Minibinder variants against an Oligoflexus SRPBCC domain-containing protein

Target sequence: MVMPSMFQAEVQDSLVIQASKRQVFNTLLQWSTFPEWNPYITRIDGKPEVGQDINVVFFMGMGPRMPLRCKVLTADAQKTTLSWEYKAPLPWLYTAQHSFVIQEIHPGQCQITQKEAMQGLFACRLLGFLHGILRKRFQLMHAALRKQVKRSAA

Starting binder sequence: DFYLEYARRRVRYVRRRLRRNSGGALREFDRLVRRVRRAADEGDDDELDAILSEVLTEDFIRDLIAETGDPFLAVDAIIAIIQLIVAYQYARQ

A model of the two together, with the target as the first chain:
Amino acid sequence: MVMPSMFQAEVQDSLVIQASKRQVFNTLLQWSTFPEWNPYITRIDGKPEVGQDINVVFFMGMGPRMPLRCKVLTADAQKTTLSWEYKAPLPWLYTAQHSFVIQEIHPGQCQITQKEAMQGLFACRLLGFLHGILRKRFQLMHAALRKQVKRSAA
Amino acid sequence: DFYLEYARRRVRYVRRRLRRNSGGALREFDRLVRRVRRAADEGDDDELDAILSEVLTEDFIRDLIAETGDPFLAVDAIIAIIQLIVAYQYARQ
Repeated sequence: MVMPSMFQAEVQDSLVIQASKRQVFNTLLQWSTFPEWNPYITRIDGKPEVGQDINVVFFMGMGPRMPLRCKVLTADAQKTTLSWEYKAPLPWLYTAQHSFVIQEIHPGQCQITQKEAMQGLFACRLLGFLHGILRKRFQLMHAALRKQVKRSAA
Repeated sequence: DFYLEYARRRVRYVRRRLRRNSGGALREFDRLVRRVRRAADEGDDDELDAILSEVLTEDFIRDLIAETGDPFLAVDAIIAIIQLIVAYQYARQ
């Protein structure tokens, strides 16, 4: 079934990191360090446990820090996946799933994919405008994560 | 700047639709556009942030939907304001 494009949108970016998927995932879960190195997700308050409410603070490179109350959907160390969901008070206006999937390519080399999948009336109109901005934020975060992983492994 | 040109076109389009829909919604939209433009001209990022926060509240969204009687038009109007704010802030980088 083809989903109507006027109510869905998504953006993603991937980066290859010269580290094991476990090293990358462990760094990604060190939320207390995010204010020090993460240019996009500047803070997360809460626990990376399925069903937990968390506060995720986004910075789009301009404007205000955007705190959003989210719920953890996945936090799986074996599959090295982390995801959460945001639901606006009027969910038919906007819901979104933010995910990180880390896949091993070779021993000591993995690929992280960050994706934002959005639904609702705001998604269709807003993402068409913001797609390039969001993708750039993902790219900057991925470069900073690669650097932080290297720093942590040393 | 692509973003500012795009945002300005969206504002004009939405304004025309609101004029044919509700004088109250048009007045509120025009007031918000003027606030955004003034804040941008003055470099008042705190005011731009305040406007953004205001239009994203559930109460504001519900009130505009009620005033227009058209949730698609109300959403388009809110999005146009957001796009204008973001475009001004992006242009300053």

The site on the target was largely hydrophobic, comprising helical residues W92, L93 and much of F122 to I133, with loop residues M6, F7, G61 to P64, P89, L90 and L121. The starting design, a 93-residue helical minibinder, had no reliable modelled placement on the target. Every structure and outcome here came from computation, and none from an assay. Each variant was made from the running best and compared with it, and all swaps were in the binder.

1. Basically, L52Y pushed predicted binding downward. The swap put a larger, more polar ring on helix 3, but neither version docked reliably, so contacts could not explain the decline. Leucine stayed.

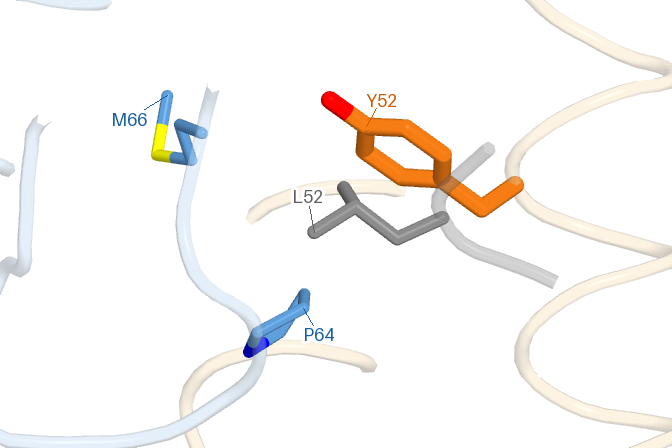
L52Y near target P64 and M66, with the old side chain gray, the new one orange and target residues blue. The close-ups each come from a single predicted structure, whose polar contacts are dashed; a bond that most other predictions lack is treated as absent in the text.

2. The D49N+R62L variant was predicted to engage the target more strongly than the running best did. A defined pose emerged, with N49 on helix 3 against target P64, and L62 on helix 4 against target L90. Removing charges beside nonpolar residues plausibly helped, though this variant could not separate the swaps. Both were carried forward.

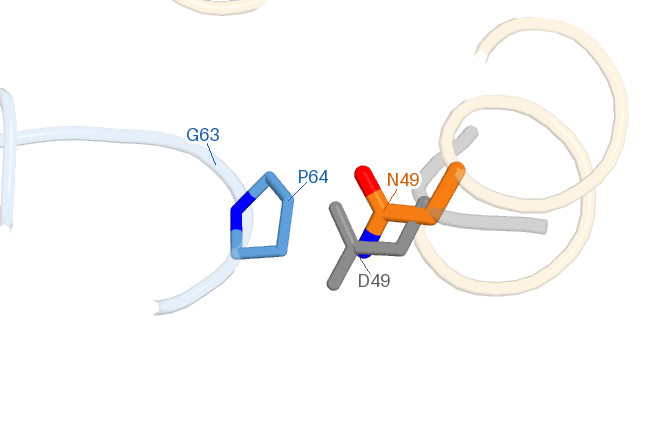
D49N with target G63 and P64.

3. In the Y6R variant, modelled recognition of the target was intact. Tyrosine on helix 1 had rested against target F129; arginine kept that contact and hydrogen-bonded to the backbone of target G128. The new bond may have merely offset the loss of the ring, and the swap was not kept.

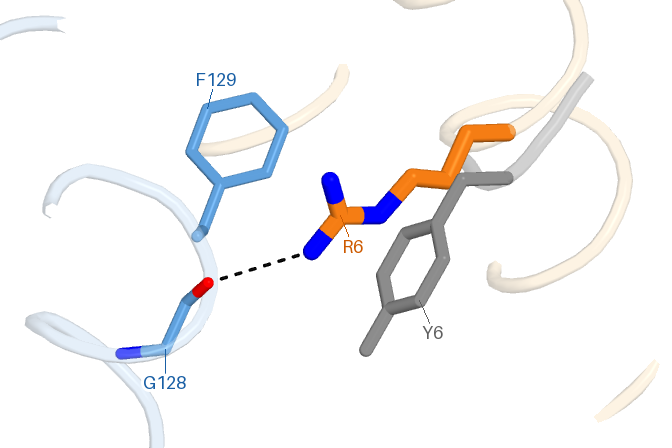
Y6R with target G128 and F129.

4. E58V was highly favorable for predicted binding. Glutamate on helix 4 had lain against target L90, whereas valine met both target P89 and L90. A compact hydrocarbon probably suited this nonpolar loop better than a carboxylate, which is costly to shield from water. The variant became the running best.

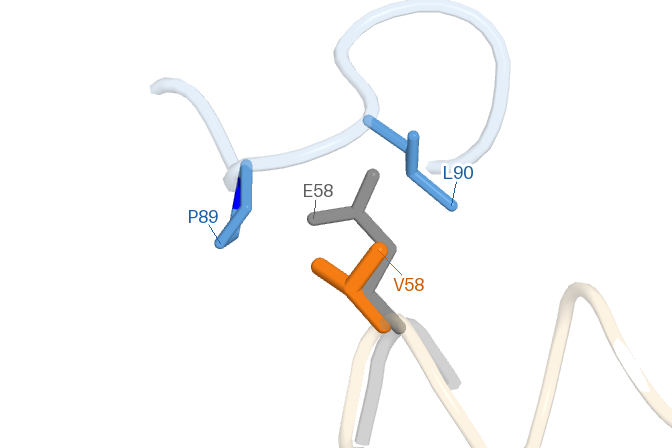
E58V with target P89 and L90.

5. L52A was likely a large setback, according to the prediction. Leucine had covered target P64, but alanine made no lasting contact, and binder Q89 also lost target M62. With tyrosine having fared worse too, the position seemed to favor a medium-sized aliphatic chain. Leucine was retained.

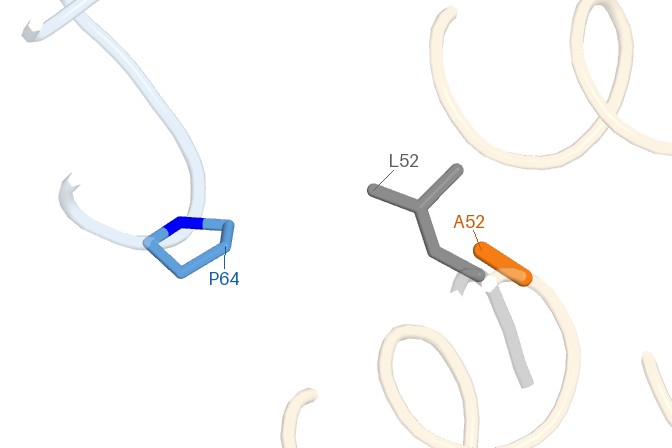
L52A with target P64.

6. Status of L62R: predicted affinity sharply diminished versus the running best. The restored arginine only grazed target L90, where leucine had packed, and binder Q93 lost its hydrogen bond to the backbone of target G61. This reversal isolated the value of L62, which stayed, and suggested that it had contributed in variant 2.

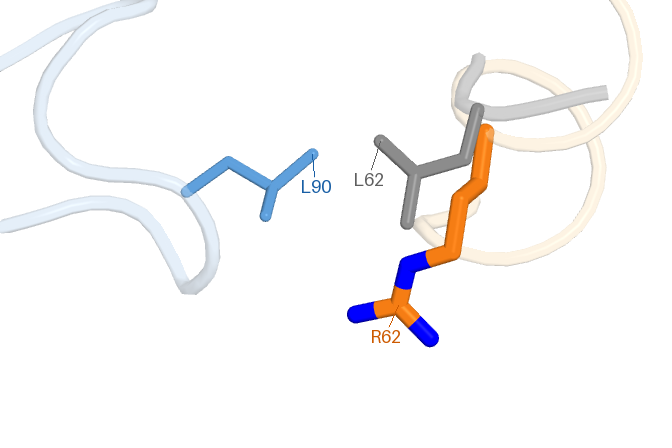
L62R with target L90.

7. I65A+Q93W pushed predicted binding steeply downward. On helix 4, alanine gave up isoleucine's contact with target W92. At the binder's tail, tryptophan still hydrogen-bonded to the target G61 backbone, but leaned on that glycine instead of target M62. Either the uncovered target ring or the bulkier tail could have been responsible, and both swaps were dropped.

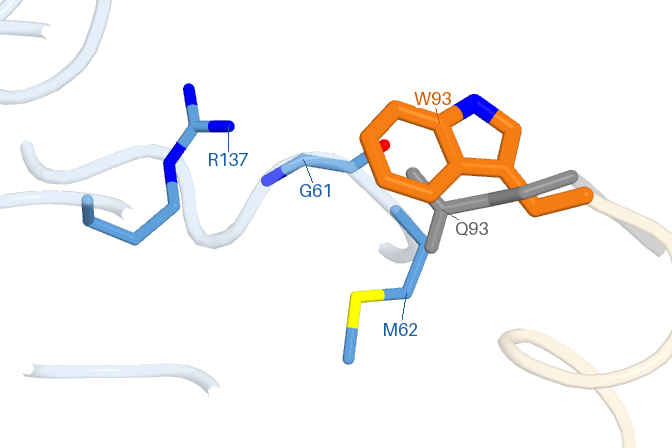
Q93W with target G61, M62 and R137.

8. The F72V variant engaged the target about as strongly as the running best did in the model. Phenylalanine on helix 5 had lain against target F7 and L121, while valine just brushed target R125. The ring's contacts therefore looked dispensable, but with nothing gained, F72 remained.

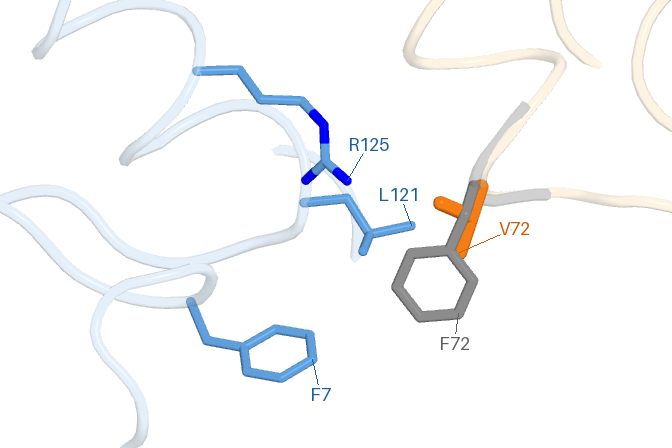
F72V with target F7, L121 and R125.

9. In the V86I+Y90L variant, predicted recognition was better. On helix 5, valine had touched target F129, and the longer isoleucine also reached target M62 and L130. Binder L90 kept tyrosine's contact with target M62 but lost target I133. The pair may have fitted this hydrophobic patch more closely, although neither swap was tested alone. Both entered the running best.

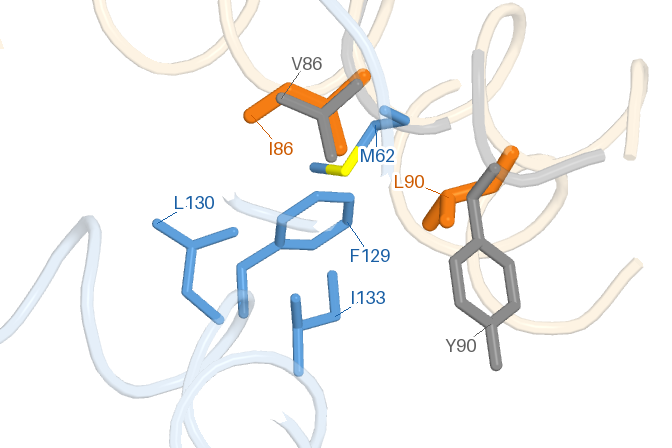
V86I+Y90L with target M62, F129, L130 and I133.

10. V58F+F72R was very unfavorable for computed binding. F58 kept target L90 but lost valine's contact with target P89, while R72 left target F7 and L121 without finding a stable partner. Binder I65 also came off target W92. Crowding at 58 or a positive charge near a nonpolar patch could each explain the result. Neither swap was kept.

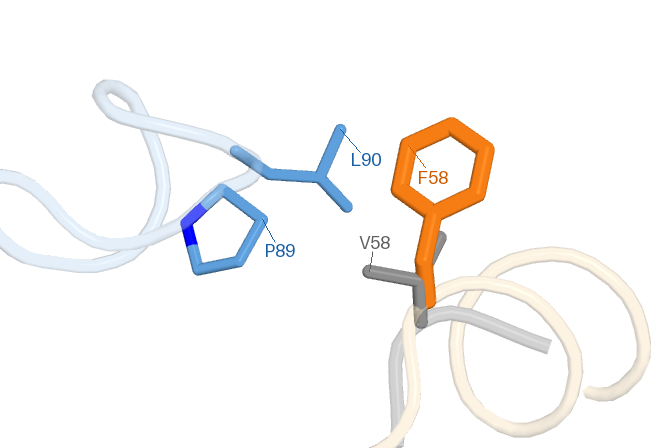
V58F with target P89 and L90.

11. I61F was a major predicted setback. Isoleucine on helix 4 had sat against target L93, and with phenylalanine the binder no longer had a dependable pose. The rigid ring may have been too large for the space, though no reliable contacts were available to confirm this. Isoleucine stayed.

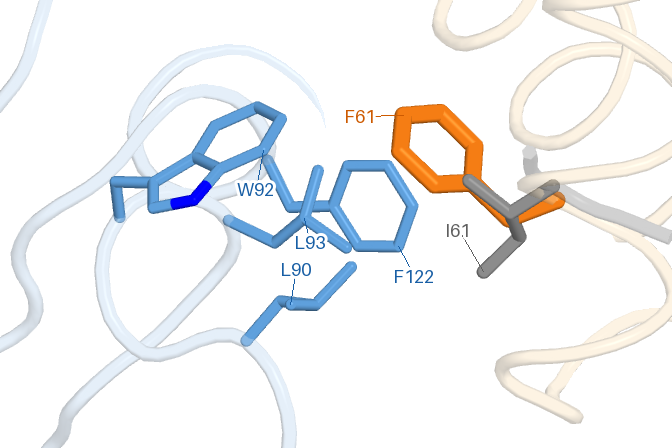
I61F near target L90, W92, L93 and F122.

12. Status of Y3P+L90W: computed affinity fell far below the running best. Proline on helix 1 lost tyrosine's contacts with target F129 and I133. Binder W90 added target I133 to leucine's contact with target M62, but binder I86 and Q89 both lost that methionine. Proline may have disturbed its helix, or tryptophan may have displaced its neighbors. The pair was discarded.

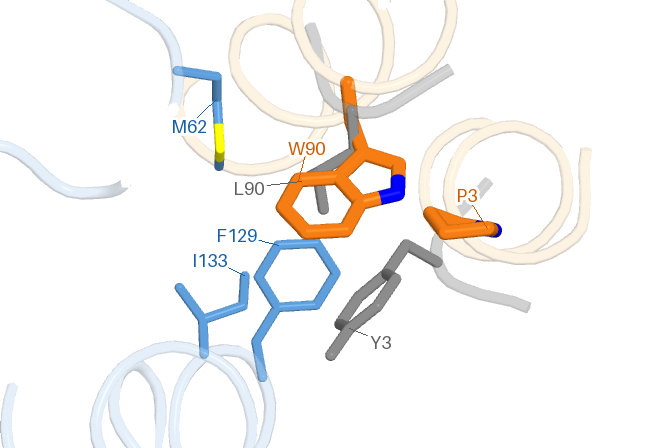
L90W and Y3P with target M62, F129 and I133.

13. Basically, L56F+D76Y drove predicted binding far downward. F56 on helix 3 met target F122 as leucine had. On helix 5, Y76 lay against target R125 but could not replace aspartate's salt bridge to it. Binder V75 gained target L93. The missing charge pair was a plausible cause, though the added bulk at 56 could not be excluded, and neither swap advanced.

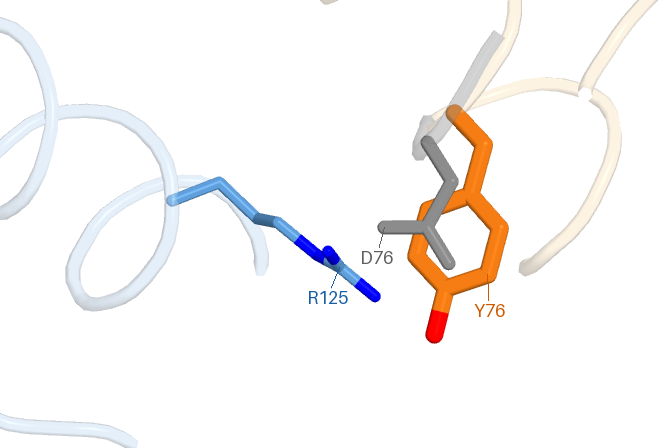
D76Y with target R125.

14. The Y6R variant, now on the newer background, was predicted to engage the target more strongly than the running best did. Arginine gave up tyrosine's contact with target F129 and only skimmed target G128. Binder Y3 also left target F129, while binder I79 gained it and binder I78 gained target F122. The benefit probably came from helix 5 settling differently, and the contrast with variant 3 suggested that it depended on the intervening swaps. R6 was carried forward.

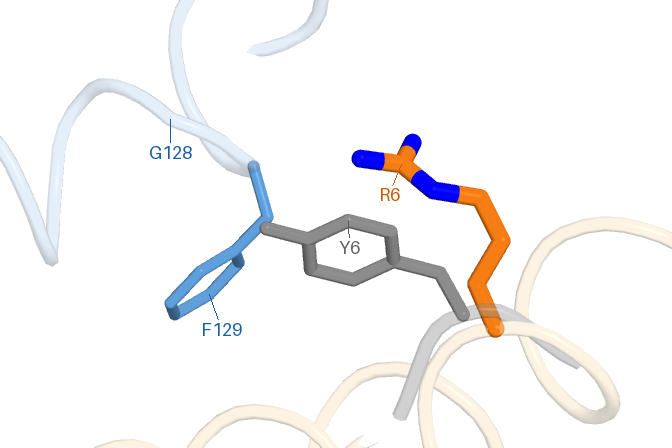
Y6R with target G128 and F129.

15. In the F72W variant, modelled recognition was much poorer. Tryptophan kept phenylalanine's contacts with target M6, F7 and L121 and added target R125. However, binder I78 and I79 lost their newly gained contacts, and binder Y3 returned to target F129. Since the smaller valine had been tolerated, excess bulk shifting helix 5 was a reasonable explanation. F72 stayed.

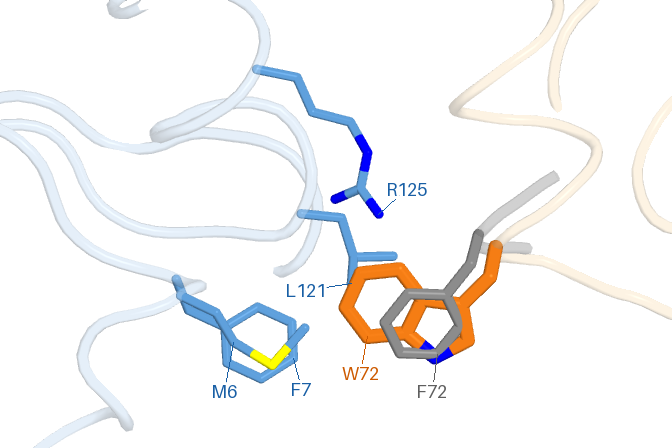
F72W with target M6, F7, L121 and R125.

16. Q83V was neutral for predicted binding. Valine on helix 5 touched target F129 as glutamine had. Binder Y3 and A7 gained that ring, and binder R10 hydrogen-bonded to the target R125 backbone. Meanwhile, binder F72, I78 and I79 lost target M6, F122 and F129, respectively. Gains on helix 1 apparently balanced losses on helix 5, and glutamine was kept.

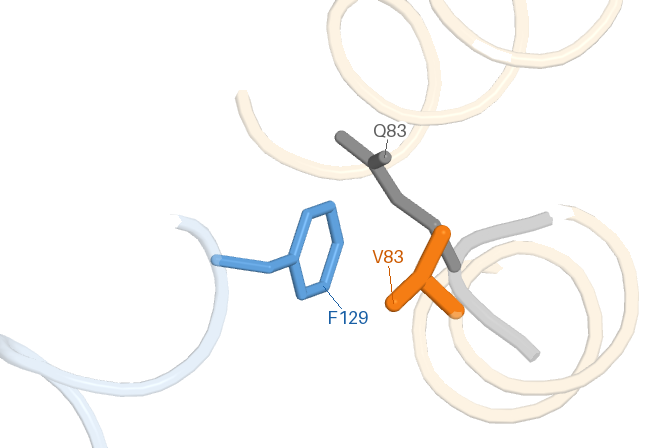
Q83V with target F129.

17. D76H was likely a severe setback in the model. Histidine still lay against target R125, but aspartate's salt bridge was gone, and binder R10 sat close to that like charge. Binder F72 lost target M6 and binder I79 lost target L126 and F129, although binder Y3 and I61 gained contacts. Together with variant 13, this pointed to a need for negative charge here, and D76 remained.

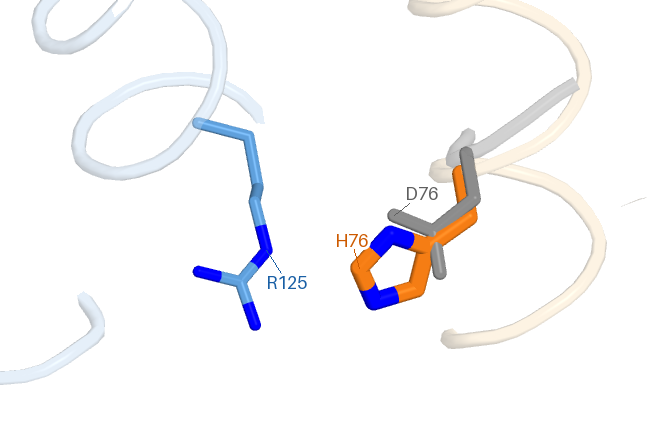
D76H with target R125.

18. Status of F72L: predicted affinity retained from the running best. Leucine only lightly touched target M6, F7, L121 and R125, where phenylalanine had packed against all but the arginine. As with valine, a smaller nonpolar chain seemed sufficient, but the swap brought no gain and was not adopted.

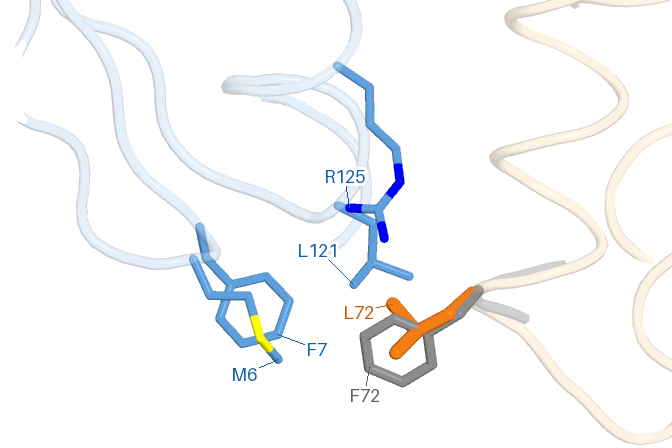
F72L with target M6, F7, L121 and R125.

The best design overall was variant 14, carrying Y6R+D49N+E58V+R62L+V86I+Y90L. It had a confidently modelled interface and far better predicted binding than the start.

Final binder sequence: DFYLERARRRVRYVRRRLRRNSGGALREFDRLVRRVRRAADEGDDDELNAILSEVLTVDFILDLIAETGDPFLAVDAIIAIIQLIIAYQLARQ

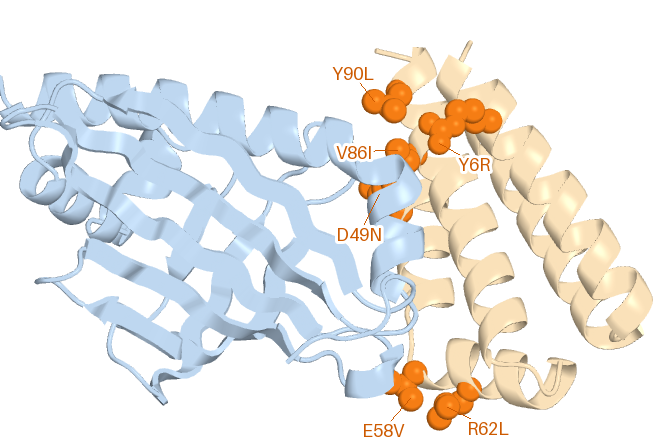
The final complex, with the target pale blue, the binder pale orange and side chains that differ from the start as orange spheres.

The predictions favored modestly sized aliphatic side chains across most of this site. On helices 3 and 4, that meant binder L52 on target P64, V58 and L62 on the target P89–L90 loop, I61 on target L93 and, less certainly, I65 on target W92. On helix 5, binder V75, I78 and I79 covered the target surface around F122, while the I86 and L90 pair met target M62. The clearest polar preference was for an acid at binder 76, facing target R125.

There was more latitude at binder 72, which accepted phenylalanine, leucine or valine, and at 83, which accepted glutamine or valine. Arginine at 6 helped only in the later background. The predictions argued against charge at 58 or 62, shrinking 52, losing the acid at 76, and larger rings at 52, 61 or 72, even where the ring itself touched more of the target.